Engineer: The target is adenylate kinase from Actinomycetes, with this sequence: MNVLLIGPPGSGKGTQGERLAHRLGLEHLAAGDLLRAEVEQGTPLGREVGDLMRRGDLVPDDKIIQLVMPRVVAAAAADGYLLDGFPRSVEQAEEARKLAEDSDAAPDAVIYLDVPRDELMRRILARARTEGRADDNEETVRNRLRVFDEATKPLVEHYRERGLLHTIDADRSADEVTDAIVAALPD

The starting minibinder is: NEEIERQYEELKEEAKKYVDGELNESERKEKADFAMNLMALADKDGNTEIFKKAEFVWSALSD

Here is the predicted structure of the unmutated complex.
């Protein structure tokens, strides 16, 4: 079973990622963790990506794909994966798809965690107060949610057009959301 | 715009700290939010270059 997970800030994506990976016996792959590990290991690729980031340069899509896809392919050949944080664009998704098809590693489902904007606002502001981040306010949080939606919309539509997208009502308890995701996945 | 440039210089320093392993989990989340705030400013200003750079840093920090 190969699953992609997408969700806005405050949707519970991190919690659901851990729960799903554990419940389904999937390898949880987070793109940021993979990048950091490669840099820490000091591989030629890790040094190249690390140097680009230190200079404030863009990391080309082909470097991100080289970093992520070997782990995706390996996990698909083993217990399957739950992938978080990649792809981030339609271009990345198309390049990754070509590699994944050659290796029988394509996603079986893409899960989108859907929470009403007002509830996302409430969750994010409540967390900011608990963590002492007094500078977060309604305007700032609303702007973050807007840019997330705009950045993510083409990718979500890409997967919807391919019949892979499952939109999950995530305005429920963590257990209810996990159960709903499992019920939506193909066997 | 001076504010966008100032925030971009700050974001570059945070990306360097991230690459060097100098950010803990709480700091990564905070700086992911900072990156998204810069995306919003860059979008409003039509600065696609800074928008894309901030978006990459956000994605690296937020998962």
């Amino acid at each position: 079973m190969n699953v992609l997970l997408i969700g806005p800030p405050g949707s519970g994506k991190g919690t659901q990622g851990e729960r799903l990976a554990h419940r389904l016996g999937l390898e949880h792959l987070a793109a940021g963790d993979l990048l950091r590990a490669e840099v820490e290991q000091g591989t030629p690729l890790g040094r190249e990506v690390g140097d680009l980031m230190r200079r404030g340069d863009l990391v080309p899509d082909d470097k991100i794909i080289q970093l992520v896809m070997p782990r995706v392919v390996a996990a698909a050949a083993a217990d399957g994966y739950l992938l978080d944080g990649f792809p981030r664009s339609v271009e990345q998704a198309e390049e990754a798809r070509k590699l994944a098809e050659d290796s029988d590693a394509a996603p079986d489902a893409v899960i989108y965690l859907d929470v009403p904007r007002d509830e996302l606002m409430r969750r994010i502001l409540a967390r900011a107060r608990t963590e002492g981040r007094a500078d977060d306010n309604e305007e700032t949080v609303r702007n973050r949610l807007r840019v997330f939606d705009e950045a993510t919309k083409p990718l979500v539509e890409h997967y919807r057009e391919r019949g892979l997208l499952h939109t999950i009502d995530a305005d429920r308890s963590a257990d209810e959301v996990t159960d709903a995701i499992v019920a939506a996945l193909p066997d | 715009n001076e504010e966008i440039e100032r925030q971009y210089e700050e974001l570059k320093e945070e990306a360097k700290k991230y690459v060097d392993g100098e950010l803990n989990e709480s700091e990564r989340k905070e700086k992911a939010d900072f990156a998204m705030n810069l995306m919003a400013l860059a979008d409003k200003d039509g600065n696609t270059e800074i928008f894309k750079k901030a978006e990459f840093v956000w994605s690296a920090l937020s998962d």

Analyst: Every structure and effect on binding described here is a computed prediction, not a laboratory measurement.

Engineer: What happens with N37W, in the binder's second helix?

Analyst: It is predicted to weaken binding greatly. Binder N37 hydrogen-bonds to target R144, whereas tryptophan rests against target T140 instead. Binder D33 also loses its salt bridge to target R133, although binder E10 gains one. A bulky ring probably fits poorly among these polar groups, and the starting design remains the incumbent.

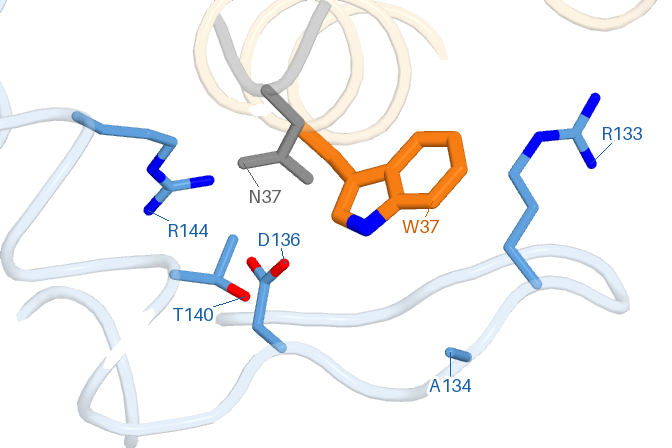
N37W near target R133, T140 and R144, with the old side chain gray, the new one orange and target residues blue. Each close-up shows one of several predicted models, with close polar atoms joined by dashes; a bond that most other predictions lack is treated as absent in the text.

Engineer: What about D63M, at the binder's C-terminus?

Analyst: It scores level with the incumbent. The aspartate lies against target A30, while methionine touches target A31, G32 and G85. Trading a charge for a flexible hydrophobic chain brings no clear advantage, so it is not kept.

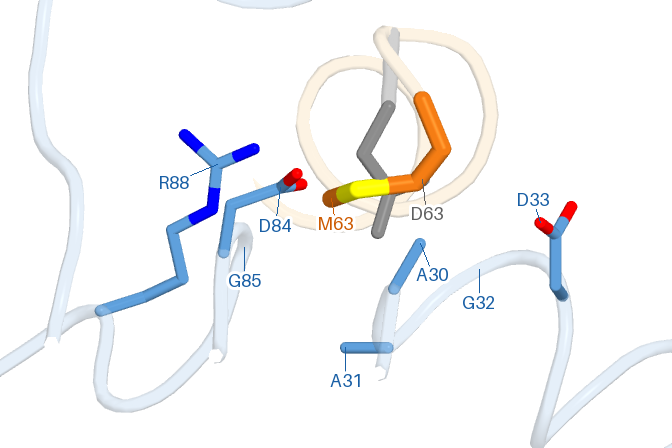
D63M beside target A30, A31, G32 and G85.

Engineer: How does N37Y fare?

Analyst: This variant is a poorer predicted binder. Tyrosine hydrogen-bonds to target D135 and leans on T140, but gives up the bond to target R144. The bridge from binder D33 to target R133 disappears again. Both aromatic substitutions suggest that new contacts nearby do not repay disturbing these arginines.

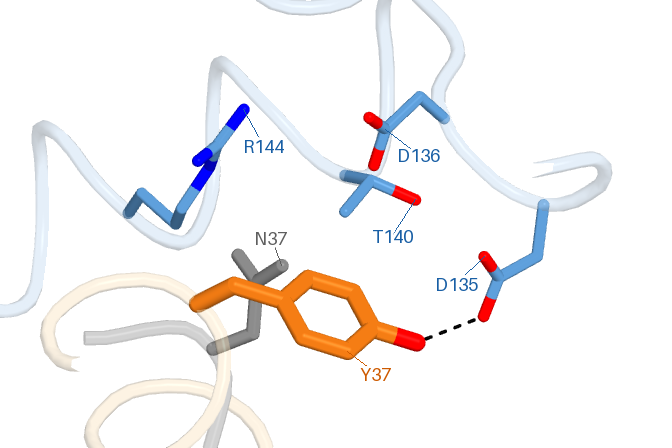
N37Y among target D135, D136, T140 and R144.

Engineer: And V19Y+D63I, changing the first helix and the terminus?

Analyst: The pair is expected to hurt badly. In the incumbent, binder V19 nestles against target G50, M53 and R54, and binder D63 meets target A30. The variant cannot be placed reliably on the target, so its contacts are unknown. Tyrosine may be too large for the valine's space, but either substitution could be responsible.

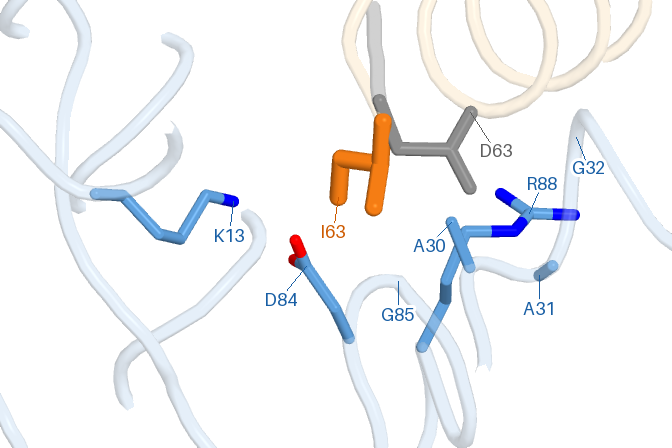
D63I with target K13, A30, G32 and D84.

Engineer: What does D33P+D63E do?

Analyst: Predicted binding is essentially unchanged, and neither is kept. Binder D33, in the second helix, forms salt bridges with target R133 and R144, which proline only grazes. The longer glutamate at 63 reaches target R88 for a salt bridge but also approaches the negative target D84. Gains and losses may cancel.

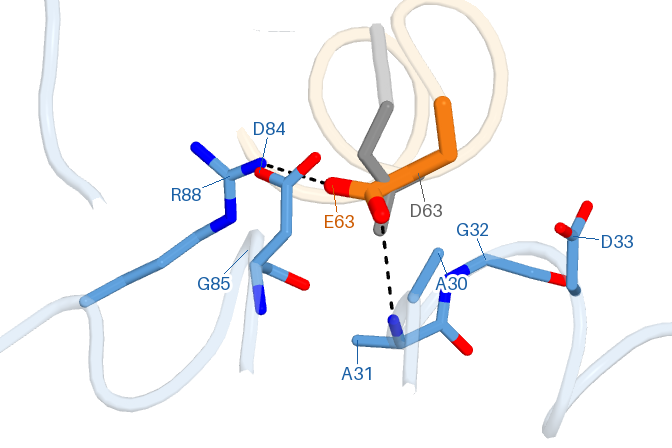
D63E near target A30, D84 and R88.

Engineer: What about V19H by itself?

Analyst: It scores far below the incumbent. No dependable bound arrangement emerges to show what replaces valine's contacts with target G50, M53 and R54. Because this substitution stands alone, it does show that position 19 is sensitive. I infer that a compact hydrophobic side chain suits this patch better than a larger, polar ring.

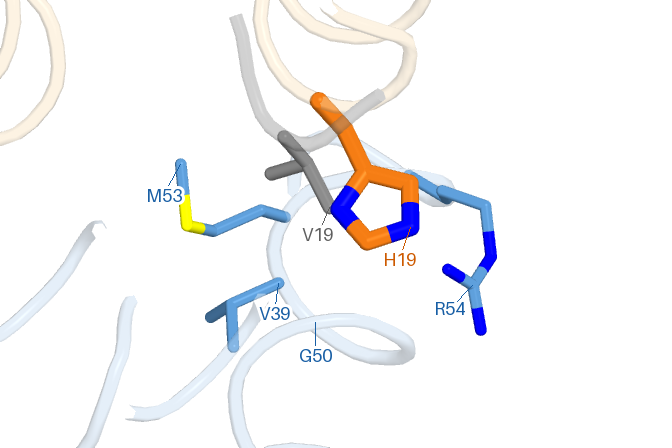
V19H with target V39, G50, M53 and R54.

Engineer: How does F56L+D63I compare?

Analyst: It is computed to be strongly unfavorable. Binder F56, in the third helix, sits against the hydrophobic target residues M53, V59 and I64. Leucine might fill that space less well, but the variant's placement is too uncertain to tell. D63I never appears alone, so the loss cannot be assigned to F56L.

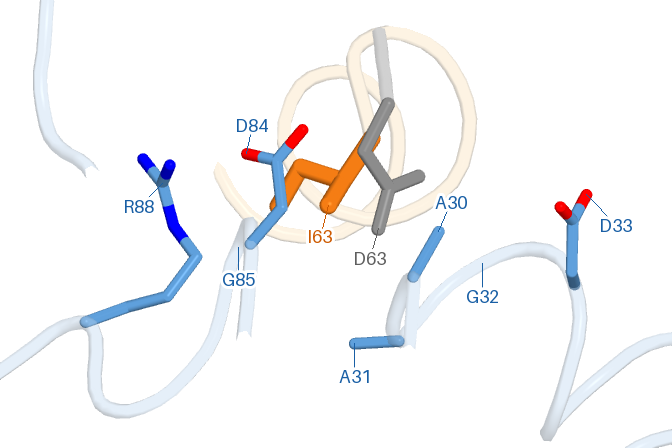
D63I beside target A30, G32, D84 and R88.

Engineer: What comes of Y18E+N37D?

Analyst: This pair is predicted to strengthen binding and becomes the incumbent. Binder Y18, in the first helix, hydrogen-bonds to the target G32 backbone and touches R36 and M53. Glutamate gives up G32 and M53 but forms a salt bridge with R36. At 37, aspartate keeps asparagine's size while turning the hydrogen bond with target R144 into a salt bridge, despite the nearby target D136. Pairing acids with arginines plausibly helps, though neither substitution can take the credit alone.

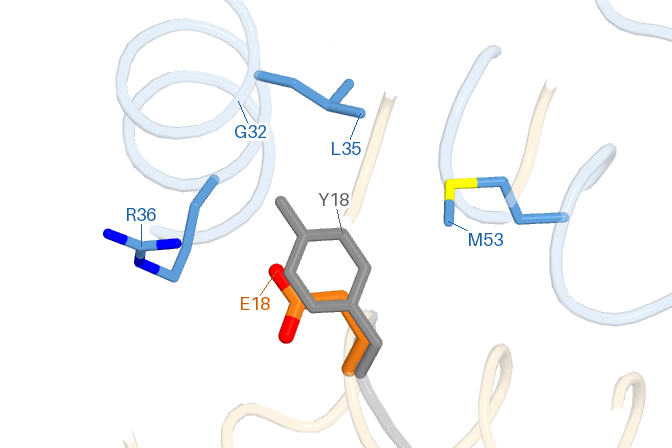
Y18E with target G32, L35, R36 and M53.

Engineer: On that background, what does A40I do in the second helix?

Analyst: It makes a much poorer predicted binder. Binder A40 lies against target N143 and V147. Isoleucine keeps those neighbors and adds target R144, but binder M36 loses touch with target P9, and binder D37 with target T140. The extra bulk may push the helix out of its close fit.

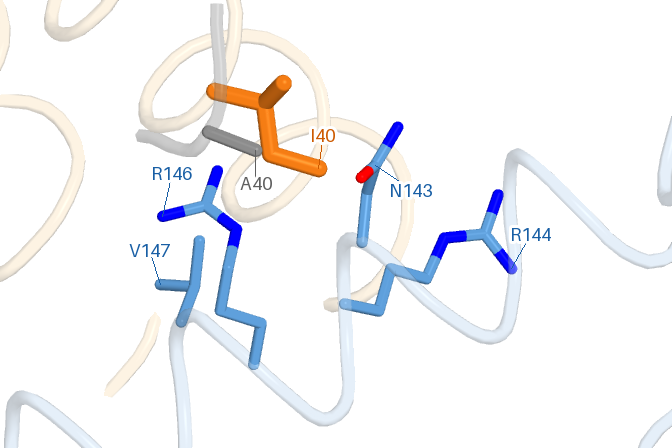
A40I facing target N143, R144, R146 and V147.

Engineer: And the charge reversal K53E, in the third helix?

Analyst: That is expected to hurt. Both side chains lie against target L58, but only lysine hydrogen-bonds to the backbone of target G56. A glutamate carboxylate cannot donate a hydrogen to a backbone carbonyl, which probably explains the decline.

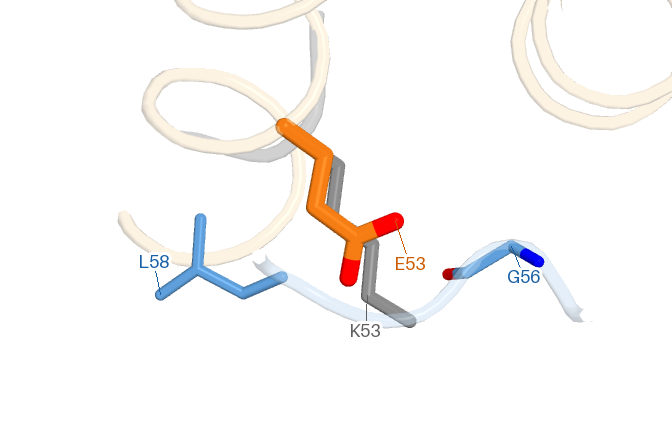
K53E next to target G56 and L58.

Engineer: What is the result of D63S?

Analyst: It scores above the incumbent and is carried forward with Y18E+N37D. Before the substitution, binder D63 hydrogen-bonds through its backbone to target K13. Serine instead bonds to the target G32 backbone and touches target D84, while binder S62 gains a hydrogen bond to target R88. A small, neutral hydroxyl seems to suit a site lined by backbone and an acid. Removing the charge may not be enough, since methionine makes no difference in the starting design.

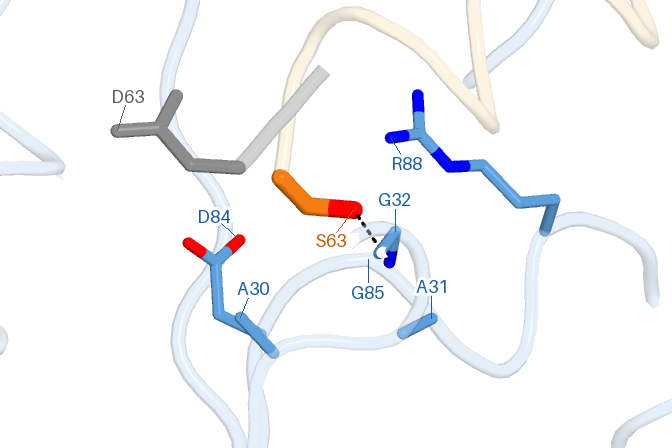
D63S among target G32, D84, G85 and R88.

Engineer: What about E18K+D37Q?

Analyst: Binding is predicted to weaken sharply. The pair removes the acids that bridge to target R36 and R144, and the resulting complex is too uncertain to read new contacts from. Lysine could be repelled by R36, while glutamine is neutral and longer than aspartate. Their separate effects are unresolved.

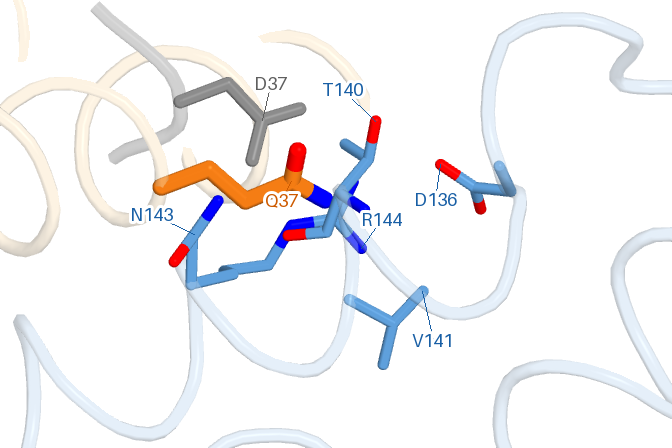
D37Q, with the variant overlaid on the earlier design's pose, near target D136, T140 and R144.

Engineer: How does K16S, in the first helix, turn out?

Analyst: It is computed to be neutral, and the incumbent stays. Lysine and serine both merely brush target R54, so this position seems to contribute little to the interface.

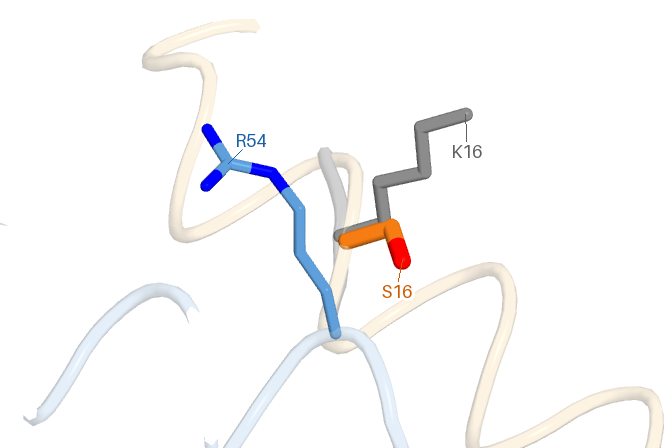
K16S beside target R54.

Engineer: And E18F?

Analyst: It is computed to be favorable and joins N37D and D63S in the incumbent. The salt bridge to target R36 goes, but phenylalanine lies against target G32, R36 and M53. The backbones of binder F18 and V19 hydrogen-bond to R36. Binder R28 also exchanges its closeness to that positive charge for a salt bridge with target D33. Covering this surface with a ring appears more useful than the charge pair. That hints that N37D drives the earlier gain, without isolating it.

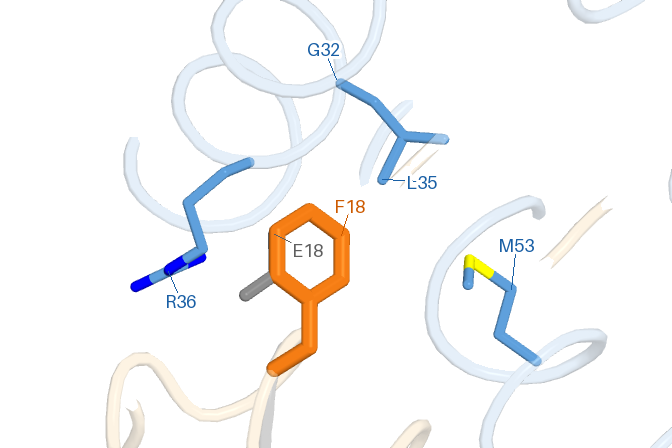
E18F with target G32, L35, R36 and M53.

Engineer: What does D43Q do, late in the second helix?

Analyst: No real change in binding is expected, so D43 stays. The aspartate forms a salt bridge with target R146 but sits near the negative target E150. Glutamine hydrogen-bonds to both, apparently giving up an attraction and a repulsion of similar worth.

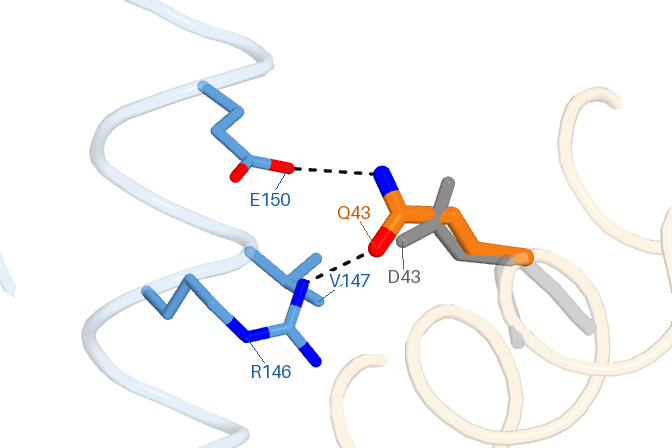
D43Q near target R146, V147 and E150.

Engineer: How about A40V+D43K?

Analyst: This variant scores about even with the incumbent and is not adopted. Valine touches target N143 and V147 just as alanine does, while lysine moves the salt bridge from target R146 to E150. With opposite charges side by side, the target seems to accept either sign at binder position 43. Valine, smaller than isoleucine, is tolerated at 40, at least in this pairing.

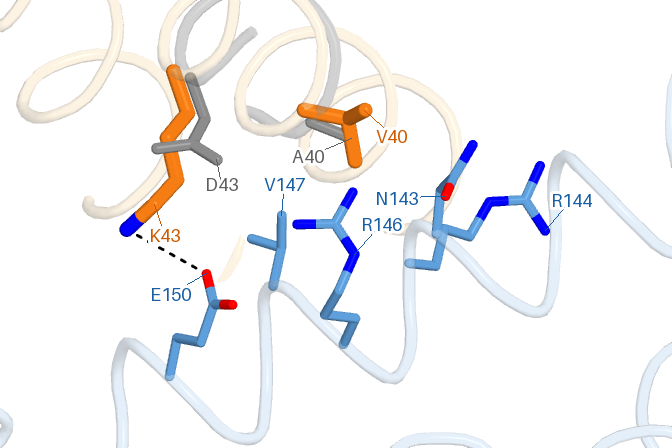
A40V+D43K facing target N143, R146, V147 and E150.

Engineer: What happens with V19N+E55Y?

Analyst: It is a far poorer predicted binder. Binder V19 touches target V39, G50, M53 and R54, of which asparagine retains only M53. The backbone bonds from binder positions 18 and 19 to target R36 vanish, as does the bridge from binder D20 to target R54. In the third helix, binder E55 hardly reaches target A151, whereas tyrosine rests on it and hydrogen-bonds to the target R88 backbone. A polar residue at 19 is the likelier cause, in keeping with V19H, but E55Y cannot be excluded.

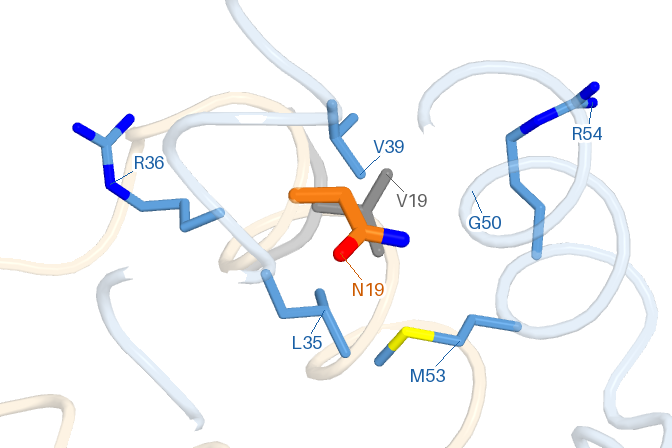
V19N among target R36, V39, G50, M53 and R54.

Engineer: And E30Q, in the second helix?

Analyst: Predicted binding holds steady, and the substitution is not kept. Glutamate and glutamine both lie alongside target R133, suggesting that this contact does not depend on the negative charge.

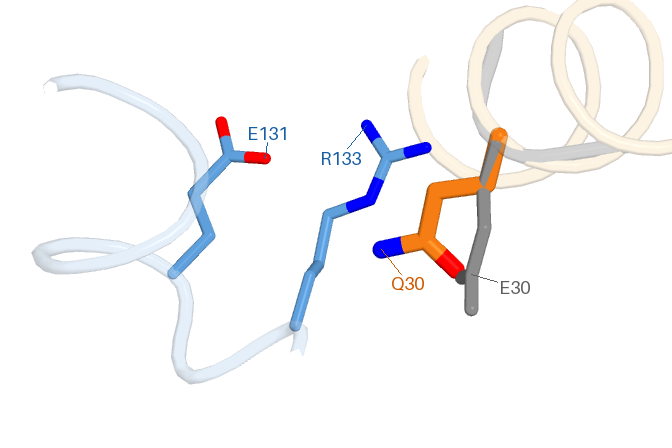
E30Q beside target E131 and R133.

Engineer: Which design is best overall?

Analyst: The one carrying Y18F+N37D+D63S, a far better predicted binder than the start. Its sequence is: NEEIERQYEELKEEAKKFVDGELNESERKEKADFAMDLMALADKDGNTEIFKKAEFVWSALSS

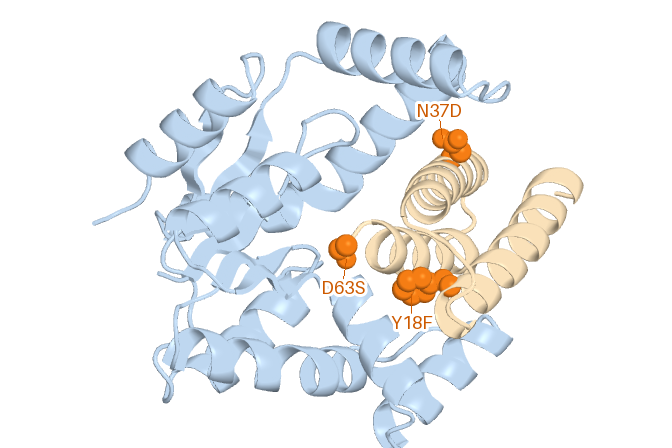
The whole final complex, with the target pale blue, the binder pale orange and the side chains of Y18F+N37D+D63S as orange spheres.

Engineer: What does this target want from a binder?

Analyst: The predictions favor hydrophobic cover around target M53: phenylalanine at binder position 18, compact valine at 19 and probably phenylalanine at 56, though the evidence there comes from a paired substitution. They favor a short polar side chain at 37, apparently aspartate, facing target R144, and a small one at 40 against target N143 and V147. Hydrogen-bond donors suit the exposed target backbone, with binder K53 reaching G56 and binder S63 reaching G32. Binder positions 16, 30 and 43 look permissive.

The predictions argue against bulky aromatics at 37, isoleucine at 40, glutamate at 53 and the combination of lysine at 18 with glutamine at 37. They also disfavor every variant with a larger or more polar residue at 19.